# Shaping a minibinder against a GreA/GreB domain protein

We start with an 87-residue helical minibinder that lays its third and fourth helices across the target, with the second and fifth touching at the edges. The target is a bacterial protein containing a transcription elongation factor GreA/GreB C-terminal domain.

Target sequence: MSVAFRRDGDEEHLEPKFEIPIPPGPNRVTARGLRLIGETIDALEKQIAAGGEEAAINALKRDLRYWQTRQITAELMPVPTGETVEFGTTVTFALGGRERTLSIVGDDEADPTNHRIAFSAPLARAMIGAEAAEWVAFNGKEDAIEVLKISATEAD

Starting binder: MDKEELEELIEEVENLEKELDEEMTKKLIEFLEKKGDEDVFFFYIENRGQIGQIKNNIKLMSEESRKKFLKILKRFKKYYKEFVKEN

Structure prediction before any mutation:
Amino acid sequence: MSVAFRRDGDEEHLEPKFEIPIPPGPNRVTARGLRLIGETIDALEKQIAAGGEEAAINALKRDLRYWQTRQITAELMPVPTGETVEFGTTVTFALGGRERTLSIVGDDEADPTNHRIAFSAPLARAMIGAEAAEWVAFNGKEDAIEVLKISATEAD
Amino acid sequence: MDKEELEELIEEVENLEKELDEEMTKKLIEFLEKKGDEDVFFFYIENRGQIGQIKNNIKLMSEESRKKFLKILKRFKKYYKEFVKEN
Repeated sequence: MSVAFRRDGDEEHLEPKFEIPIPPGPNRVTARGLRLIGETIDALEKQIAAGGEEAAINALKRDLRYWQTRQITAELMPVPTGETVEFGTTVTFALGGRERTLSIVGDDEADPTNHRIAFSAPLARAMIGAEAAEWVAFNGKEDAIEVLKISATEAD
Repeated sequence: MDKEELEELIEEVENLEKELDEEMTKKLIEFLEKKGDEDVFFFYIENRGQIGQIKNNIKLMSEESRKKFLKILKRFKKYYKEFVKEN
């Protein structure tokens, strides 16, 4: 289905142009992330069943395909010990004289305004494996980040 | 209200990022660090290479979060333009 056959005013009637890209690599999730995926699927299925304009339903179906793939491929990760930076930890670190606290989570759980960073992001990857009081390299600079505190991320 | 504007701005920022090679990315990070806007600096270093993924997550964000994120992206775009003029 690669044919775009809509005309004037087509935005209301266009089929979704592209599938939502699947993040590369493993689909690691927290317990929260797995619930989020399931809830999103349920909401999309209800919206599709309720009906509506063709273009809106096709967009919902495109979204549903993405989230169903994420559910099927999800790898629920164990709760970390908090001894080293890893998936599911909350890390306090210093970079450039500034202190920051972030939780390392799955790709679908990333939220820049709630301090959730994807485990696949370069900053997270730079810190994974480190212990408290350890310095790690970042952006081509040795000893750029000091890891200050590590804990298991609290369930919400 | 903010979702469509936010999606468009995310796409624009993603495209700007794709124009940078590794060396220019390093310089941009240093430039943003010097600006002293912590929200923009940490937004970029936390999300670079994956900005498009945030678009998938917009529907899950609160309205307050979307408004904050929109403001951050607008400031990032402004600083990016300044960076390009200087480099």

Helix 3 brings acidic side chains to the target's R98 and R100, and hydrophobic ones to its F93, L95 and F138. Helix 4 meets the target around W67 and D108. Every structure and binding effect here is computed, with nothing measured.

## E38->K and L60->K

Carrying E38->K and L60->K, the binder is predicted to attach less firmly. Its E38 formed a salt bridge with target R98, and its L60 rested on target W67. K38 still touches the arginine but cannot pair with it, and K60 finds no lasting partner. Either loss could matter, and we keep the starting design.

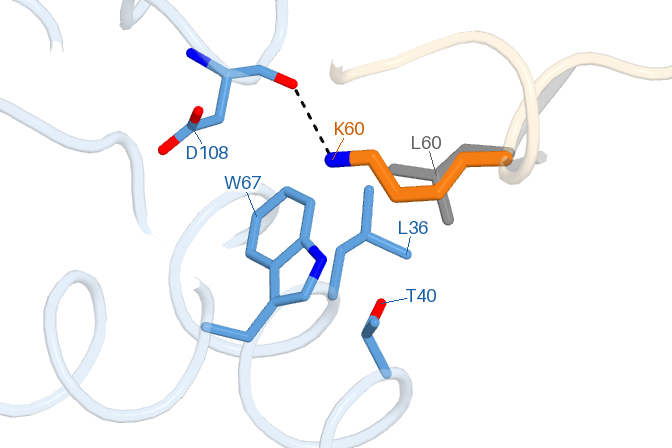
L60->K, with the old side chain gray, the new one orange, and target L36, T40, W67 and D108 blue. The close-ups each come from a single predicted structure, whose polar contacts are dashed; the text counts only contacts that most of the models share.

## E33->W and E38->K

When E33->W and E38->K are introduced, the predicted complex is about as tight as before. W33 trades a backbone hydrogen bond to target R98 for packing on target G96 and R98, while K38 puts a like charge beside that arginine. The effects may cancel, or both may be small. Neither change is kept.

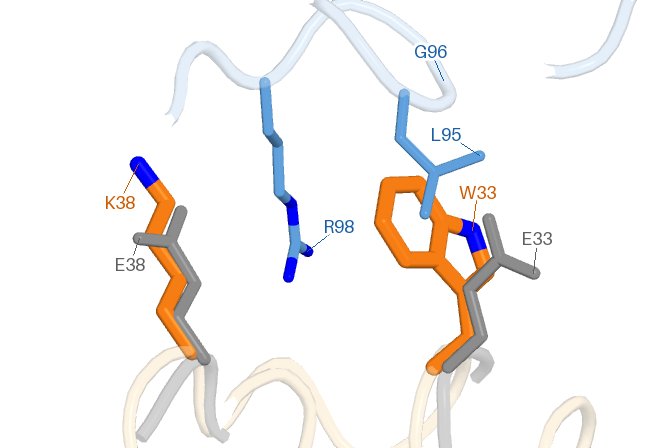
E33->W and E38->K beside target L95, G96 and R98.

## K68->L

K68->L is expected to leave the binder about as potent at binding as the best design so far. The lysine only grazes target T113, whereas leucine settles against it. That extra contact apparently adds little, so K68 stays.

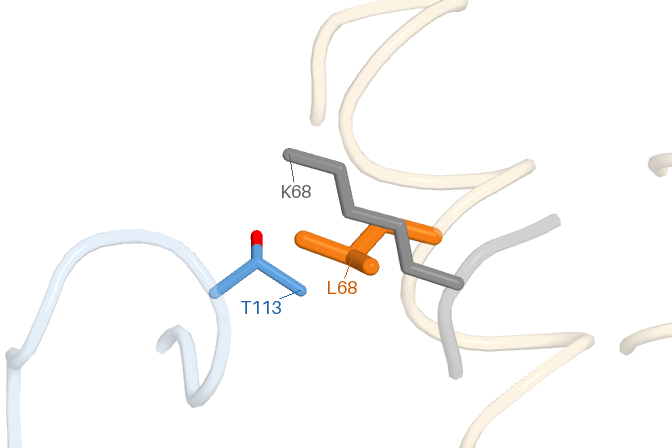
K68->L next to target T113.

## F69->P

The modeled complex suggests that F69->P hardly changes binding. The binder's ring lay against target P112, and proline merely brushes P112 and T113. Binder S65 now bonds to target T113 through backbone. The ring seems dispensable here, but the change is not adopted.

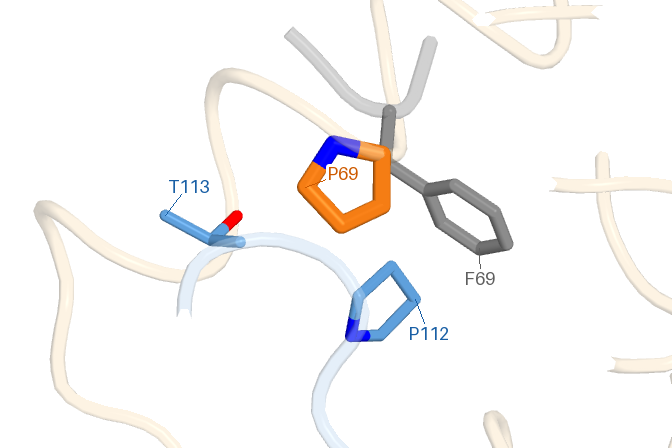
F69->P with target P112 and T113.

## N57->Y

With N57->Y, the binder is predicted to hold on less firmly. Asparagine hydrogen-bonds to the backbone of target D108 and A110, while tyrosine only leans on them. Binder Q53 also loses its bond to target D108. New packing elsewhere seemingly cannot replace these polar links, so we keep N57.

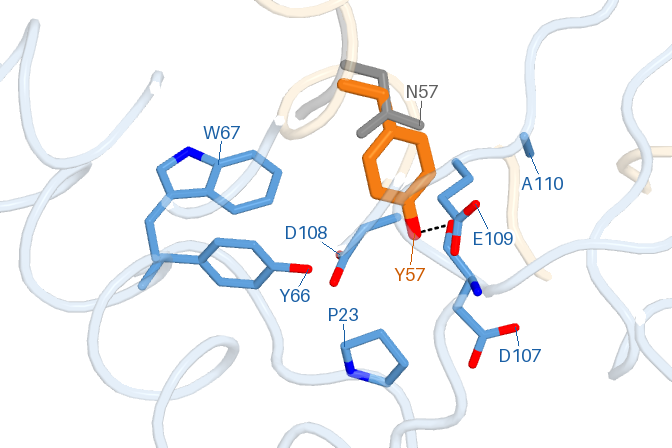
N57->Y among target residues including D107, D108 and A110.

## R48->Q

When R48->Q is introduced, the computed complex is tighter. Both side chains sit against target P122 from the loop after helix 3, so the contacts don't explain the gain. Perhaps a neutral side chain is easier to draw out of water here. This becomes the best design so far.

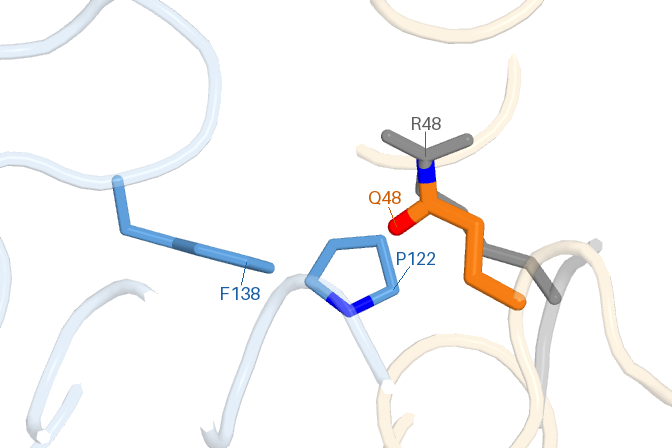
R48->Q near target P122 and F138.

## K59->Q

K59->Q is predicted to leave binding potency about level. In the best design so far, K59 on helix 4 has no stable partner. Glutamine reaches target W67 and binder L60 gains packing, but binder K26 lets go of target N139. This may be an even trade, and we don't carry it forward.

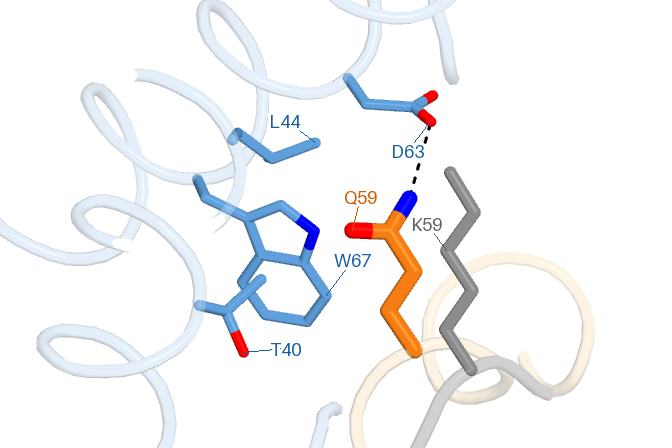
K59->Q with target T40, L44, D63 and W67.

## F42->W and N56->P

The model suggests that F42->W and N56->P together tighten binding. On helix 3, tryptophan keeps phenylalanine's contacts with target F93, R98 and R100, and its larger ring also reaches L95. On helix 4, proline nestles against target I20, Y66 and W67, which asparagine only skimmed.

Both plausibly bury more nonpolar surface, and binder Q48 gains a hydrogen bond to target N139. We can't divide the credit, and both changes go forward.

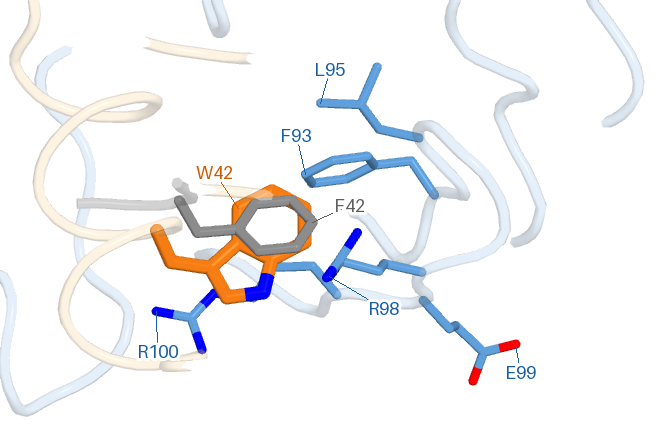
F42->W against target F93, L95, R98, E99 and R100.

## F41->Y

Carrying F41->Y, the binder is expected to attach about as firmly. Either ring lies against target R98, and the added hydroxyl picks up no hydrogen bond with the target. We stay with F41.

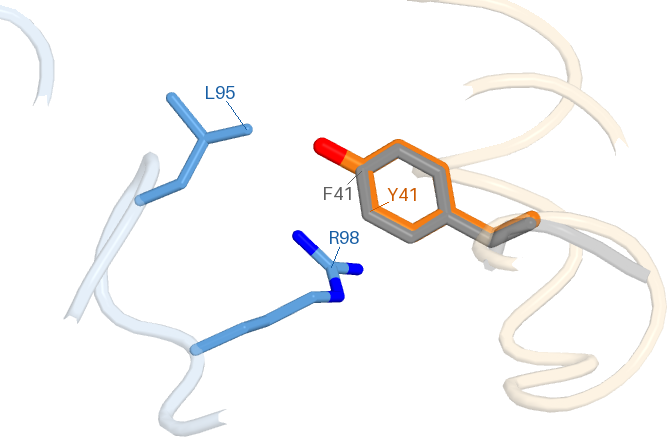
F41->Y beside target L95 and R98.

## Q50->T

Once Q50->T is introduced, the predicted complex is weaker. From the binder's loop, glutamine hydrogen-bonds to target S120 and touches A121. Threonine keeps only the A121 contact, probably because it is too short to make the bond. Some contacts farther away also slip, and Q50 stays.

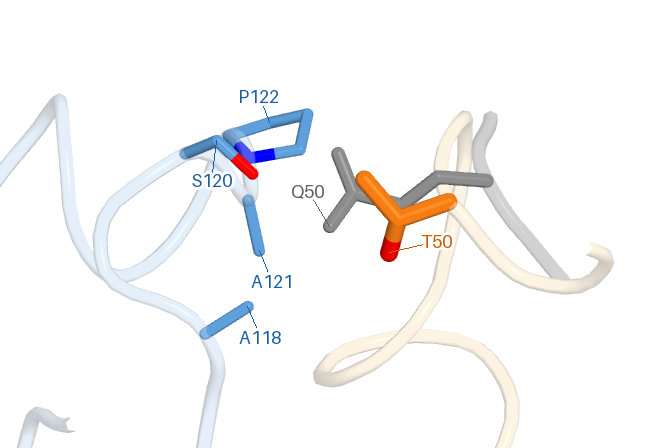
Q50->T with target A118, S120, A121 and P122.

## E38->Y and E46->T

E38->Y with E46->T is predicted to make a less potent binder than the best design so far. These helix 3 glutamates formed salt bridges with target R98 and R100, respectively. Y38 still hydrogen-bonds to target R98, and T46 still meets target L102 and I117, but the charge pairing is gone. That is the likely cost, though we can't assign it to either change. Both are dropped.

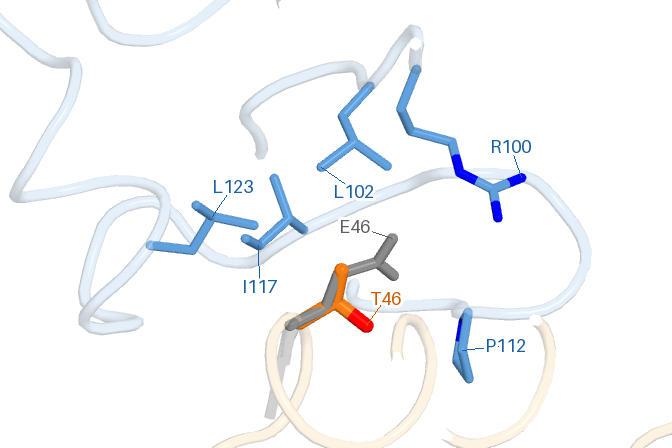
E46->T among target residues including R100, L102 and I117.

## Q53->S and S65->E

The modeled complex suggests that Q53->S with S65->E loosens binding greatly. S53 all but loses glutamine's contact with target P23. On helix 5, E65 keeps serine's hydrogen bonds to target T113 and N114, but brings a negative charge close to target D111. Binder L60 also comes off target W67 and D108. Repulsion and lost packing may both contribute, and neither change is kept.

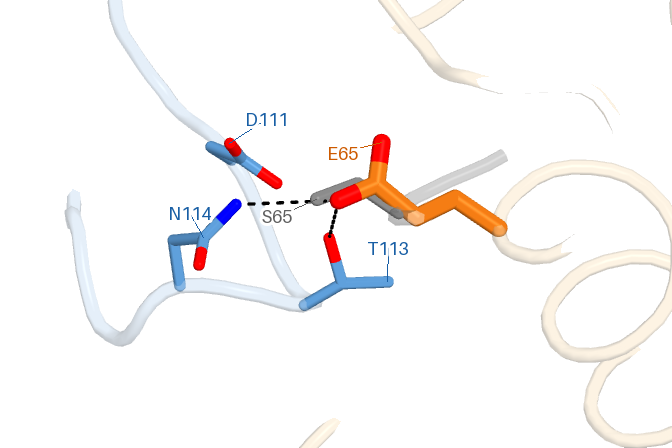
S65->E near target D111, T113 and N114.

## K59->R and M61->L

With K59->R and M61->L, the binder is predicted to grip less firmly. Arginine preserves lysine's current salt bridge to target D63, but not its packing on target D63 and W67. Leucine touches target D111 as methionine did. Binder N57 also loses its bond to the backbone of target D108. These losses may explain the result, and we drop both changes.

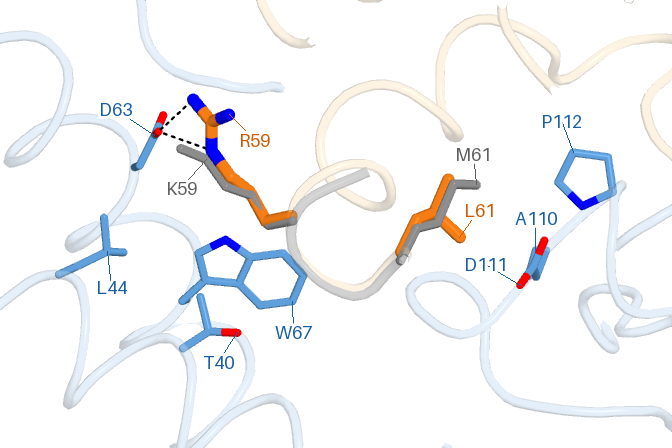
K59->R and M61->L with target residues including D63, W67 and D111.

## E33->K

When E33->K is introduced, the computed complex is much the same in strength. This helix 2 position gives up a salt bridge to target R98, but keeps the backbone hydrogen bond and gains packing there. Binder E38 still pairs with that arginine, which may be enough. E33 stays.

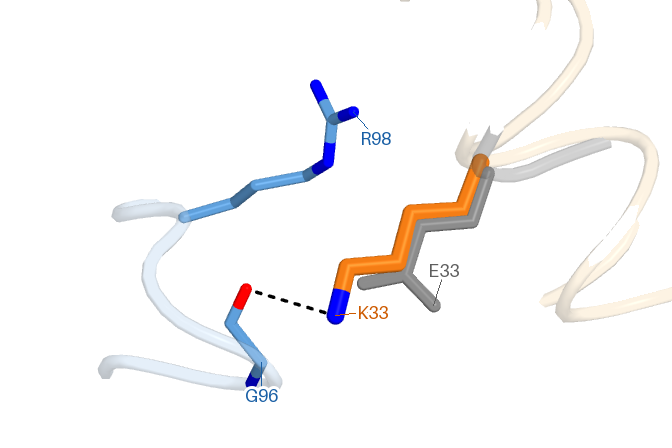
E33->K beside target G96 and R98.

## Q53->E

Q53->E is expected to leave the binder about equally potent. Glutamine rests on target P23, while glutamate makes only a glancing contact with target P24. That packing therefore seems to matter little by itself. We keep Q53.

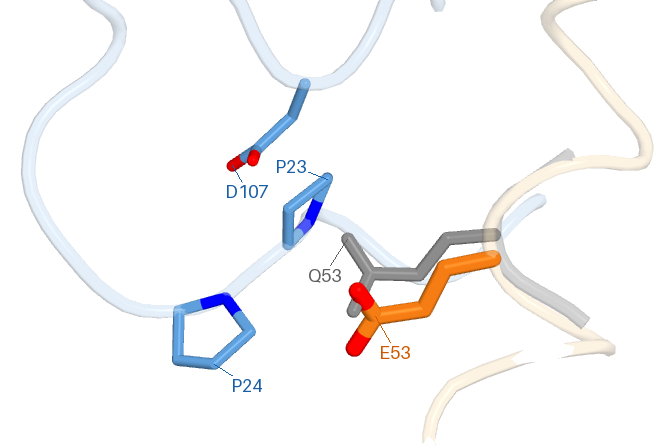
Q53->E with target P23, P24 and D107.

## K26->R

The model suggests that K26->R makes no real difference to binding. By now the helix 2 lysine scarcely reaches target N139, and arginine holds no consistent contact, so there is probably little to lose. K26 remains.

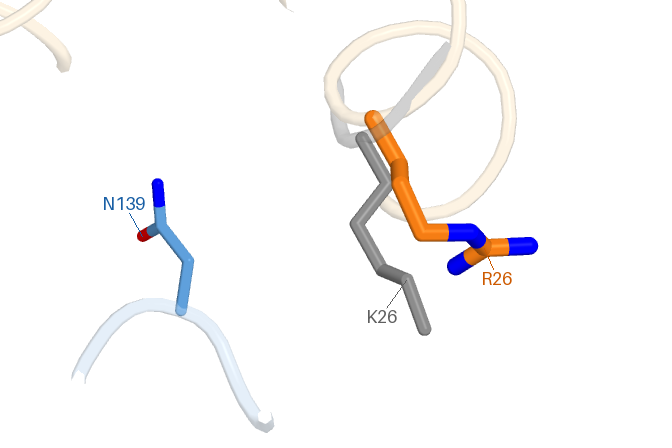
K26->R near target N139.

## K59->Q, with W42 and P56 in place

Carrying K59->Q, this binder is predicted to attach more firmly. Glutamine keeps lysine's packing on target D63 and W67, and exchanges the D63 salt bridge for a hydrogen bond to W67. Binder K3 takes over the pairing with target D63, although it also nears the positive target R62.

The same change was neutral earlier. Perhaps binder P56, which also lies on target W67, now helps position the glutamine. We keep the change.

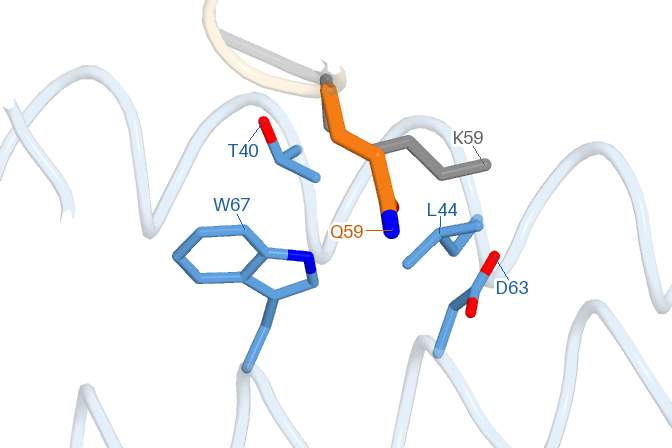
K59->Q amid target T40, L44, D63 and W67.

## R48->Q, F42->W, N56->P and K59->Q together

The best design overall carries these four changes. It is predicted to bind far better than the starting design, and its interface is modeled with confidence.

Final binder: MDKEELEELIEEVENLEKELDEEMTKKLIEFLEKKGDEDVFWFYIENQGQIGQIKPNIQLMSEESRKKFLKILKRFKKYYKEFVKEN

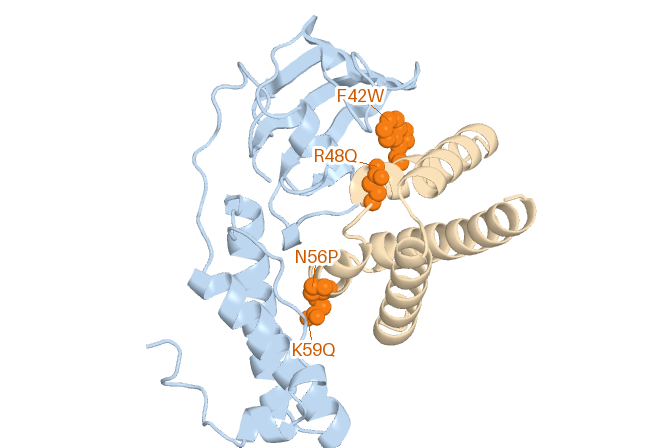
The whole final complex, with the target pale blue, the binder pale orange, and side chains that differ from the start as orange spheres.

So what does this target want? On binder helix 3, the predictions favor acidic side chains at 38 and 46 facing target R98 and R100, and a large aromatic at 42 reaching target F93 and L95. On helix 4, they favor proline at 56, glutamine at 59 and leucine at 60 around target W67. The evidence for binder positions 38, 42, 46, 56 and 60 comes from paired changes, and the benefit at 59 depends on the surrounding design.

Single changes make the clearest case for neutral amides in the binder: Q48 in the loop, Q50 long enough to reach target S120, and N57 bonding to the target backbone around D108. Binder positions 26, 33, 41, 53, 68 and 69 each tolerate the single change tried there.

For predicted affinity, avoid a bulky ring at binder position 57, a short side chain at 50, and removing the charges at 38 and 46 together. The paired changes also suggest caution with lysine at 60, with arginine at 59 alongside leucine at 61, and especially with shortening 53 while putting an acid at 65, beside the target's D111.